Nanobody design against a barstar-domain protein

The target was a Bacteroidaceae protein containing a domain related to barstar, the inhibitor of barnase.

Target sequence: MKGIFFVENSNEYRAPDTYLAYVSPVDDVQDLYVKLAETLDFPNYFGENWDALIDFYRDFTWIEQKAIVIFHENLSGLSDLELEKYLGCVLICLDTWSDGLEHCISFVFSHQDERRIFHILSDKMNEMRNV

Starting nanobody: QVQLQESGGGLVQAGGSLRLSCAASGSNFSDRQHGWYRQAPGKQRELLASILPLNIAIYADSVKDRFTISRDNAKNTVYLQINSLKPEDTAVYYCNSYLLLDDGTVDDYWGQGTQVTVSS

Co-folded model of the target and the binder:
Amino acid sequence: MKGIFFVENSNEYRAPDTYLAYVSPVDDVQDLYVKLAETLDFPNYFGENWDALIDFYRDFTWIEQKAIVIFHENLSGLSDLELEKYLGCVLICLDTWSDGLEHCISFVFSHQDERRIFHILSDKMNEMRNV
Amino acid sequence: QVQLQESGGGLVQAGGSLRLSCAASGSNFSDRQHGWYRQAPGKQRELLASILPLNIAIYADSVKDRFTISRDNAKNTVYLQINSLKPEDTAVYYCNSYLLLDDGTVDDYWGQGTQVTVSS
């Protein structure tokens, strides 16, 4: 899967000409919305729902850097269903920018969340392949 | 499929420097996450540094001031510059290449390792 990466422990990042968005551990989905809006500098009209998040993940016109990296330190505060919905947004975002012309997007997750994320992504990819 | 070959190890005096190289064969080098690990005798393998596409580098706290990871997509090669070497840096150093595939499985490859020995 292009654009999805896992790292051990958040330490030091060096990323020239890149917008780095750090999301600290989230307590729940509302906290996720607030933290994403802050670190990605969402316009004030963010409605705080999955559809609104998808709209912003497809937009990014307010970010000047071509490369955008969204780091998630810990997603254990989300239920499996909530994480599945968020990862759906992640996949839509990566698909939207897959040509790399206006933006190049990377999502970096913690190894702490790796097993949950692999399970959900594997299910979604298998569902997409099964007609 | 990816094949990885490390080089640049050897014997060095404490305080010295080495530059390790990891030559990769296969496709998708520029899209992959690459990393350097080491394993000393009797110890667990530890991550030292990772490099993502767009040259985003991530370091373990233990080495962040002395080690620098880089990549050259034109040469399909990952580098680890290791400076101010100490006897405790003596280990086999491994290159890793990682990609999450579209079916949700992990495409994970390791080199054979290169020995670094630091004498006091």
């Amino acid at each position: 899967m292009k654009g999805i990466f896992f790292v051990e422990n958040s330490n030091e990042y060096r990323a020239p000409d890149t917008y780095l968005a750090y999301v600290s551990p989230v307590d729940d989905v509302q906290d996720l919305y607030v933290k994403l809006a802050e670190t990605l500098d969402f316009p004030n009209y963010f409605g705080e729902n999955w559809d609104a998040l998808i709209d912003f993940y497809r937009d990014f016109t307010w970010i000047e850097q071509k490369a955008i990296v969204i780091f998630h330190e810990n997603l254990s505060g989300l239920s499996d269903l909530e994480l599945e919905k968020y990862l759906g947004c992640v996949l839509i975002c990566l698909d939207t920018w897959s040509d790399g012309l206006e933006h190049c997007i990377s999502f970096v997750f913690s190894h702490q969340d790796e097993r949950r994320i692999f399970h959900i992504l594997s299910d979604k990819m298998n569902e997409m392949r099964n007609v | 499929q990816v094949q990885l070959q490390e080089s640049g190890g050897g014997l060095v005096q404490a305080g010295g420097s080495l530059r390790l190289s990891c030559a990769a064969s296969g496709s998708n080098f520029s899209d992959r996450q690459h990393g350097w690990y080491r394993q000393a005798p009797g110890k667990q393998r530890e991550l030292l540094a990772s490099i993502l596409p767009l040259n985003i580098a991530i370091y373990a706290d233990s080495v962040k001031d002395r080690f620098t990871i880089s990549r050259d997509n034109a040469k399909n090669t990952v580098y680890l510059q290791i400076n101010s070497l100490k006897p405790e840096d003596t280990a086999v150093y491994y290159c890793n290449s990682y990609l999450l595939l579209d079916d949700g499985t992990v495409d994970d490859y390791w080199g054979q390792g290169t020995q670094v020995t630091v004498s006091s």

The site comprised the target's N-terminal stretch (M1 to P16), strand residues including A67, V69, C104 and S106, and a helical face from E114 to M125. Numbering is sequential along each chain and follows no antibody scheme. All structures and outcomes were computed, and none was checked by experiment. Each step changed the nanobody and was compared with the incumbent, the leading design at that point.

Step 1. L100→A + D102→S was predicted to be damaging, and the complex could not be placed reliably. In CDR3, L100 had lain against target M1, I4 and F118 and made a backbone hydrogen bond with M1, while D102 only grazed the target. Alanine probably left that hydrophobic patch underfilled.

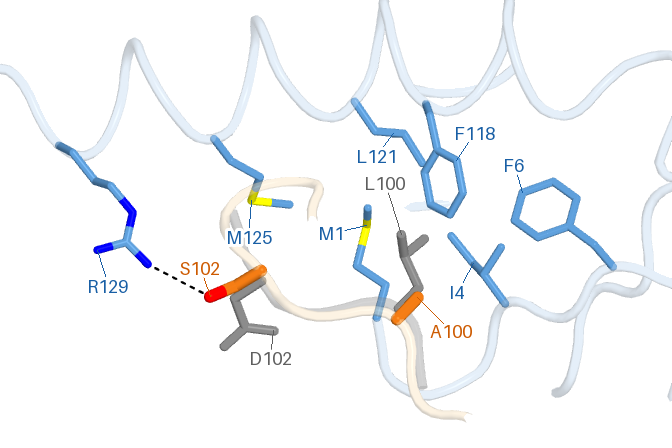
L100→A + D102→S near target M1, I4 and F118, with old side chains gray, new ones orange and target residues blue. Only one of the repeated predictions is pictured each time, with dashes for its possible hydrogen bonds; the discussion ignores those that don't recur across predictions.

Step 2. L54→R + G104→V was predicted to be advantageous and became the incumbent. In CDR2, R54 settled against target C104, which leucine had only brushed. In CDR3, valine turned glycine's marginal contact into packing with target F118, L121, S122 and M125. Covering this largely nonpolar helical face plausibly helped, although neither change was tried alone.

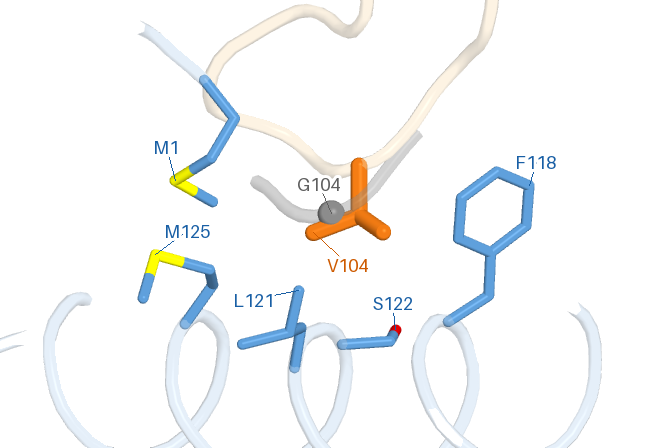
G104→V beside target F118, L121, S122 and M125.

Step 3. N55→R + Y59→P was predicted to be severely damaging, leaving no dependable binding geometry. In CDR2, N55 had touched target P16, while Y59 had formed backbone hydrogen bonds with target N11 and E12. Proline lacks an amide hydrogen and may have disrupted that pairing.

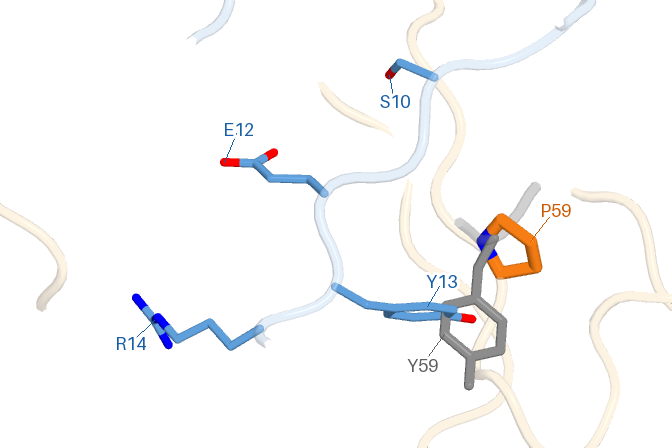
Y59→P near target E12, Y13 and R14.

Step 4. N55→F + D102→E was also predicted to be very damaging, and the arrangement became uncertain. The incumbent's N55 rested on target P16, and its D102 hydrogen-bonded to the backbone of target M1. Glutamate keeps the charge but may have been too long for that bond; the bulky phenylalanine could equally have been responsible.

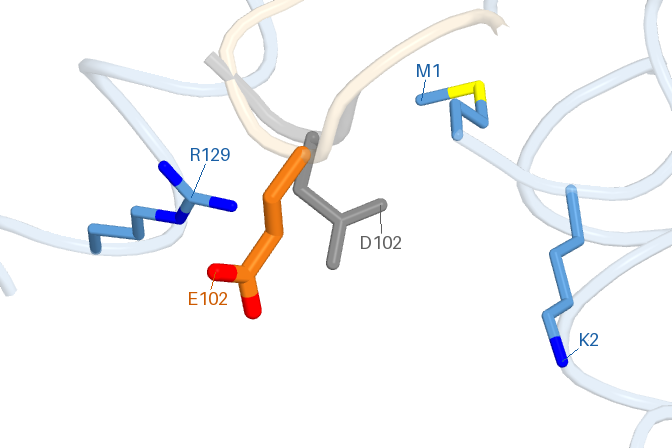
D102→E near target M1, K2 and R129.

Step 5. For I58→T + L100→F, the predicted effect was heavily damaging, with no credible complex. I58, in CDR2, had nestled against target V7, S10, Y13 and F71. Threonine offered less nonpolar surface there, and a rigid ring may have fitted poorly where L100 met target M1, I4 and F118.

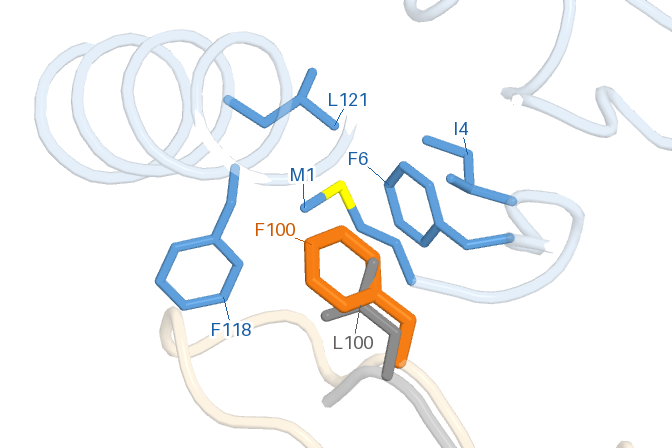
L100→F among target M1, I4, F6 and F118.

Step 6. R54→E + L100→S was predicted to be highly damaging, and docking was again unresolved. It reversed the charge beside target C104 and put a small polar group at the hydrophobic patch leucine had covered. Every replacement of L100 had fared badly, suggesting a close fit, though each came with another change.

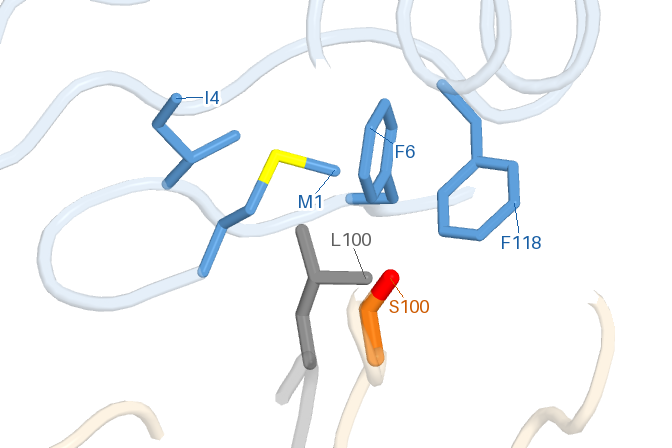
L100→S near target M1, I4 and F118.

Step 7. Q33→R + L101→W was predicted to be strongly damaging and gave no trustworthy placement. Q33, in CDR1, had hydrogen-bonded to the backbone of target F6, and L101, in CDR3, had paired its backbone with that of target M1. Larger side chains may have disturbed these distance-sensitive bonds.

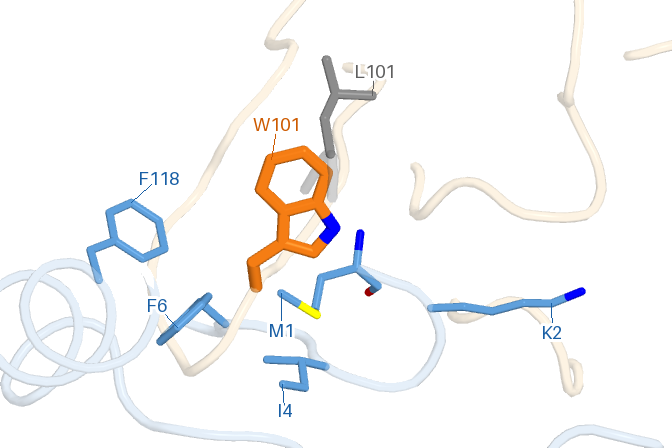
L101→W, overlaid on the earlier design's pose, near target M1, K2 and I4.

Step 8. A57→I + I58→H was predicted to be greatly advantageous and was carried forward. I57 kept the backbone hydrogen bond with target R14. H58 retained target Y13 but exchanged V7, S10 and F71 for N9 and E12, polar neighbours that plausibly suit histidine. R54 gained a hydrogen bond to target S106, and I56 reached target Y13. The improvement came even though Y59 lost its backbone bond to target E12 and framework D61 left target N11 to sit near the like-charged E12.

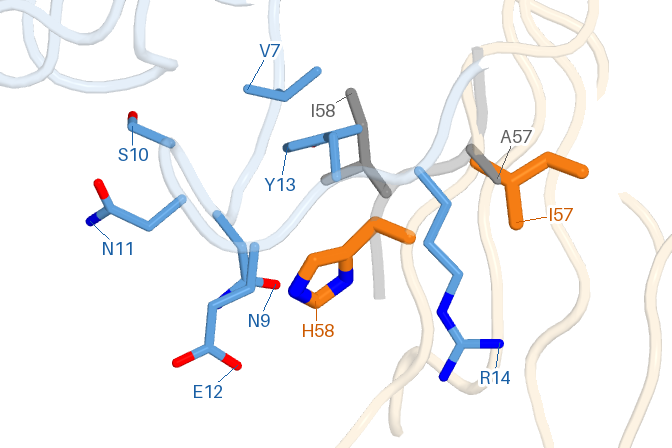
A57→I + I58→H beside target N9, E12, Y13 and R14.

Step 9. The prediction for R54→A + Y98→I was sharply damaging. Alanine gave up target C104 and S106 and merely skimmed A15. In CDR3, Y98 had leaned on target F6 and hydrogen-bonded to E114, whereas isoleucine found no consistent partner. Both positions seemed to need reach and a hydrogen-bond donor, and a salt bridge gained between D31 and target K2 did not compensate.

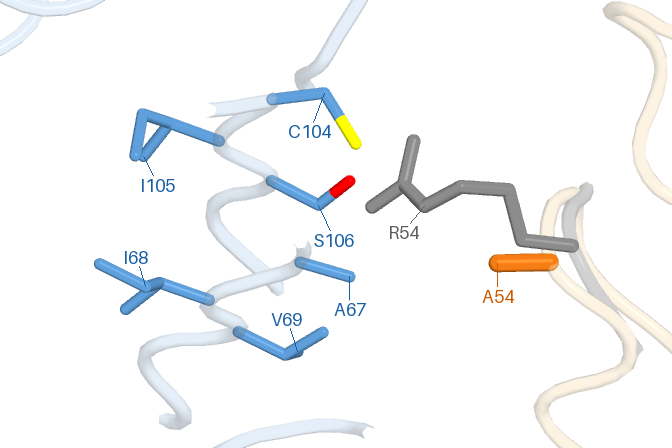
R54→A near target A67, C104 and S106.

Step 10. R54→E + I57→W was predicted to be damaging. Glutamate touched target A67 in place of C104 and S106, while tryptophan kept the backbone bond to target R14 and added packing there. D31 gained a salt bridge to target K2, but Q33 lost its bond to target F6, and L47 and Y59 lost contacts. These losses apparently outweighed the gains.

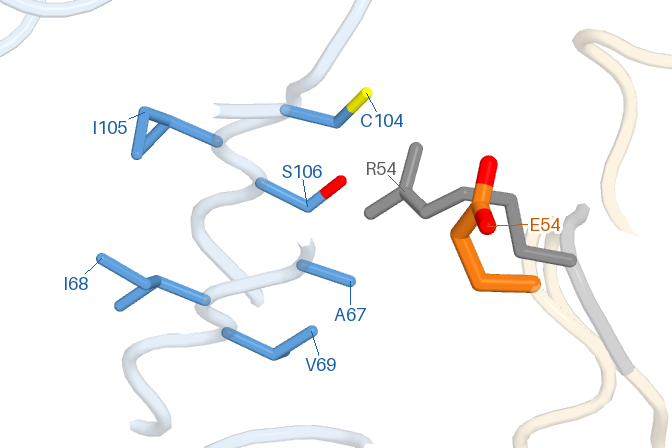
R54→E near target A67, C104 and S106.

Step 11. P53→I + V104→E was predicted to be severely damaging, with no well-defined complex. P53, in CDR2, had sat against target F5, and V104 against target F118, L121 and S122. A carboxylate on that greasy surface was probably costly, and removing proline may have loosened CDR2.

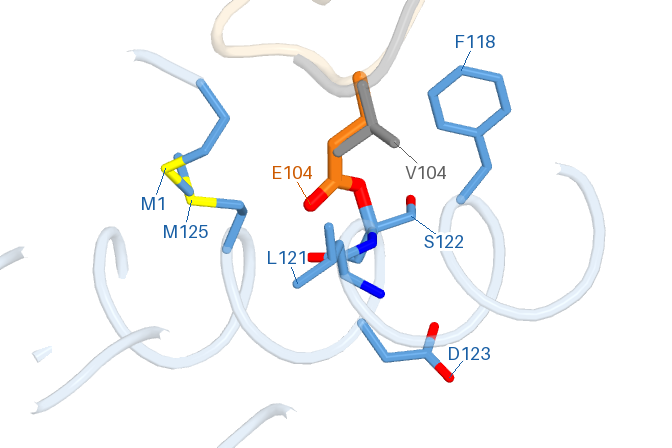
V104→E near target F118, L121, S122 and M125.

Step 12. I56→E + H58→Y was predicted to be very damaging. The nanobody adopted a different pose, in which neither new residue held a stable contact. I56 had occupied a nonpolar patch of target Y13, A15 and V69, a poor setting for a charge. Tyrosine may also have been too large for histidine's place by target N9 and E12.

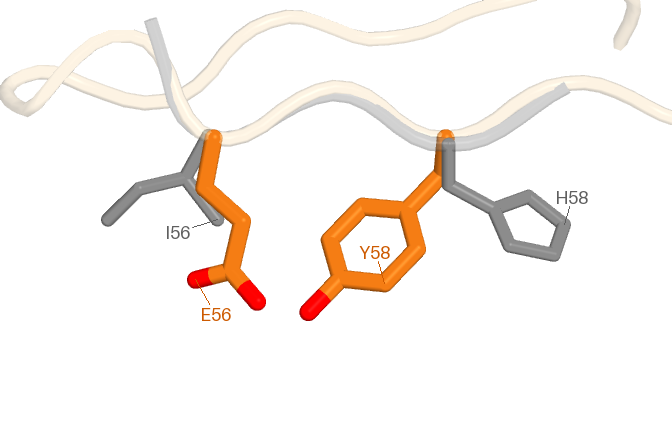
I56→E + H58→Y, with the old binder overlaid on the new pose and no target residue near enough to draw.

Step 13. N55→K + Y98→R was predicted to be advantageous, and the pair joined the incumbent. K55 made firmer contact with target P16 than asparagine had. R98 gave up tyrosine's packing with target F6 but replaced its hydrogen bond to E114 with a salt bridge, a plausible source of the gain. D31 also bridged to target K2, and V104 regained target M125.

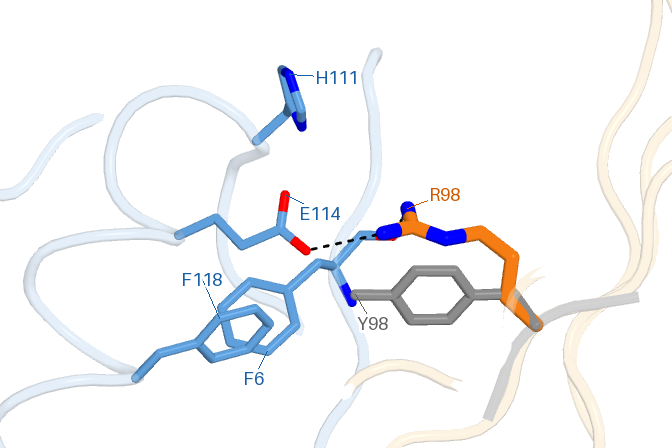
Y98→R near target F6, E114 and F118.

Step 14. L52→D + I57→Q was predicted to be highly damaging, and the binding mode became unclear. L52, in CDR2, had covered target F5, whose aromatic ring is a poor partner for aspartate. Position 57 had kept its backbone bond to target R14 with alanine, isoleucine and tryptophan, making L52→D the likelier cause.

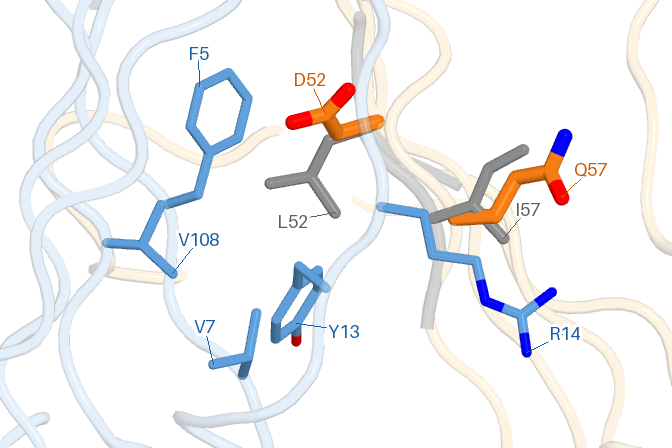
L52→D + I57→Q, overlaid on the earlier design's pose, near target F5, Y13 and R14.

Step 15. In CDR3, V104→M + V106→W was predicted to be damaging. Methionine lost target M125. Tryptophan kept valine's contact with target F118, reached F6 and hydrogen-bonded to E114, but the salt bridges of R98 and D31 disappeared, as did a bond from H58 to the backbone of target N11. Tryptophan may have displaced R98 from target E114.

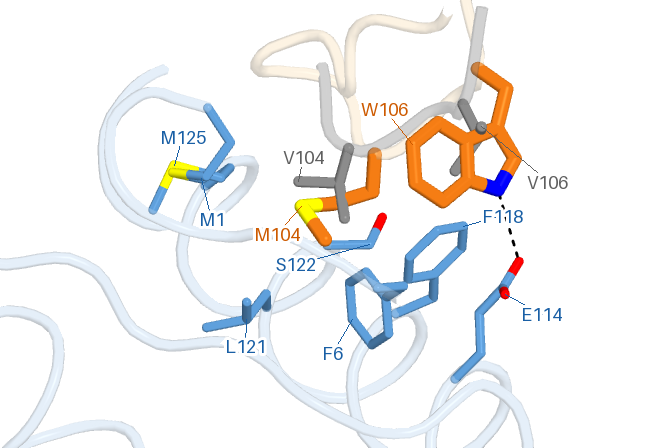
V104→M + V106→W beside target F6, E114, F118 and M125.

Step 16. D31→N + R54→S was predicted to be strongly damaging, leaving the nanobody's position in doubt. In CDR1, asparagine lacked the charge for a salt bridge with target K2, and serine was probably too short to replace arginine at target C104 and S106.

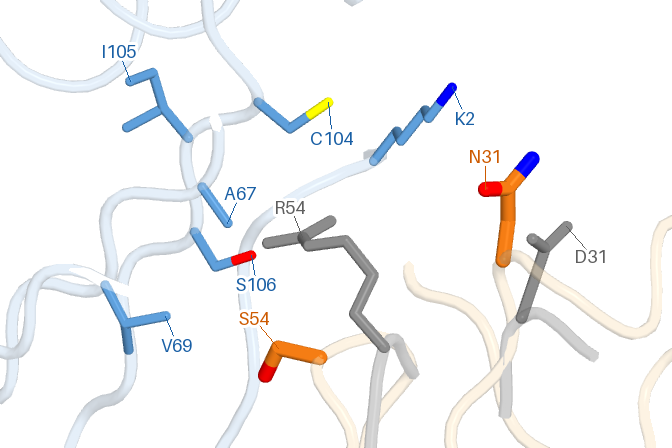
D31→N + R54→S near target K2, C104 and S106.

The best design was the incumbent from step 13, carrying L54→R + N55→K + A57→I + I58→H + Y98→R + G104→V. Its interface was modelled with confidence and predicted to be far better than that of the start.

Final nanobody: QVQLQESGGGLVQAGGSLRLSCAASGSNFSDRQHGWYRQAPGKQRELLASILPRKIIHYADSVKDRFTISRDNAKNTVYLQINSLKPEDTAVYYCNSRLLLDDVTVDDYWGQGTQVTVSS

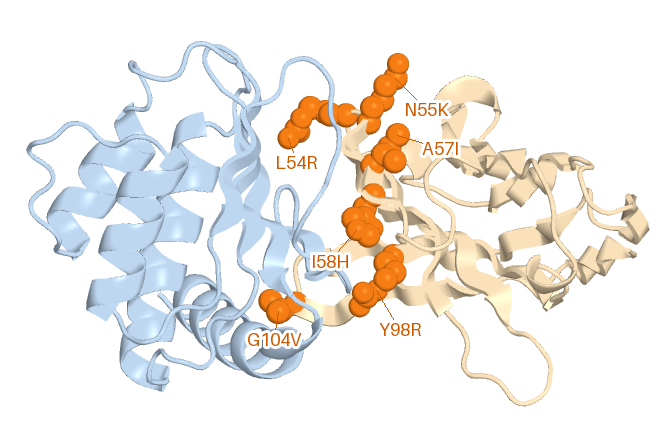
The final complex, with the target pale blue, the nanobody pale orange and side chains differing from the start as orange spheres.

Changes came in pairs, so preferences at single positions remained inferences. The predictions favored nonpolar binder side chains of moderate size on the target's hydrophobic patches: L52 and P53 on F5, I56 on Y13, A15 and V69, L100 on M1, I4 and F118, and V104 and V106 on the helix around F118. Around these, they favored binder R54 reaching target C104 and S106, K55 against P16, H58 beside N9, E12 and Y13, and salt bridges from R98 to E114 and from D31 to K2. Hydrogen bonds from binder Q33, I57 and L100 to the backbone of target F6, R14 and M1, respectively, were worth preserving. The predictions disfavored acidic residues on the hydrophobic patches, short or acidic side chains at binder position 54, proline at 59, replacement of L100, and added bulk that cost existing polar contacts.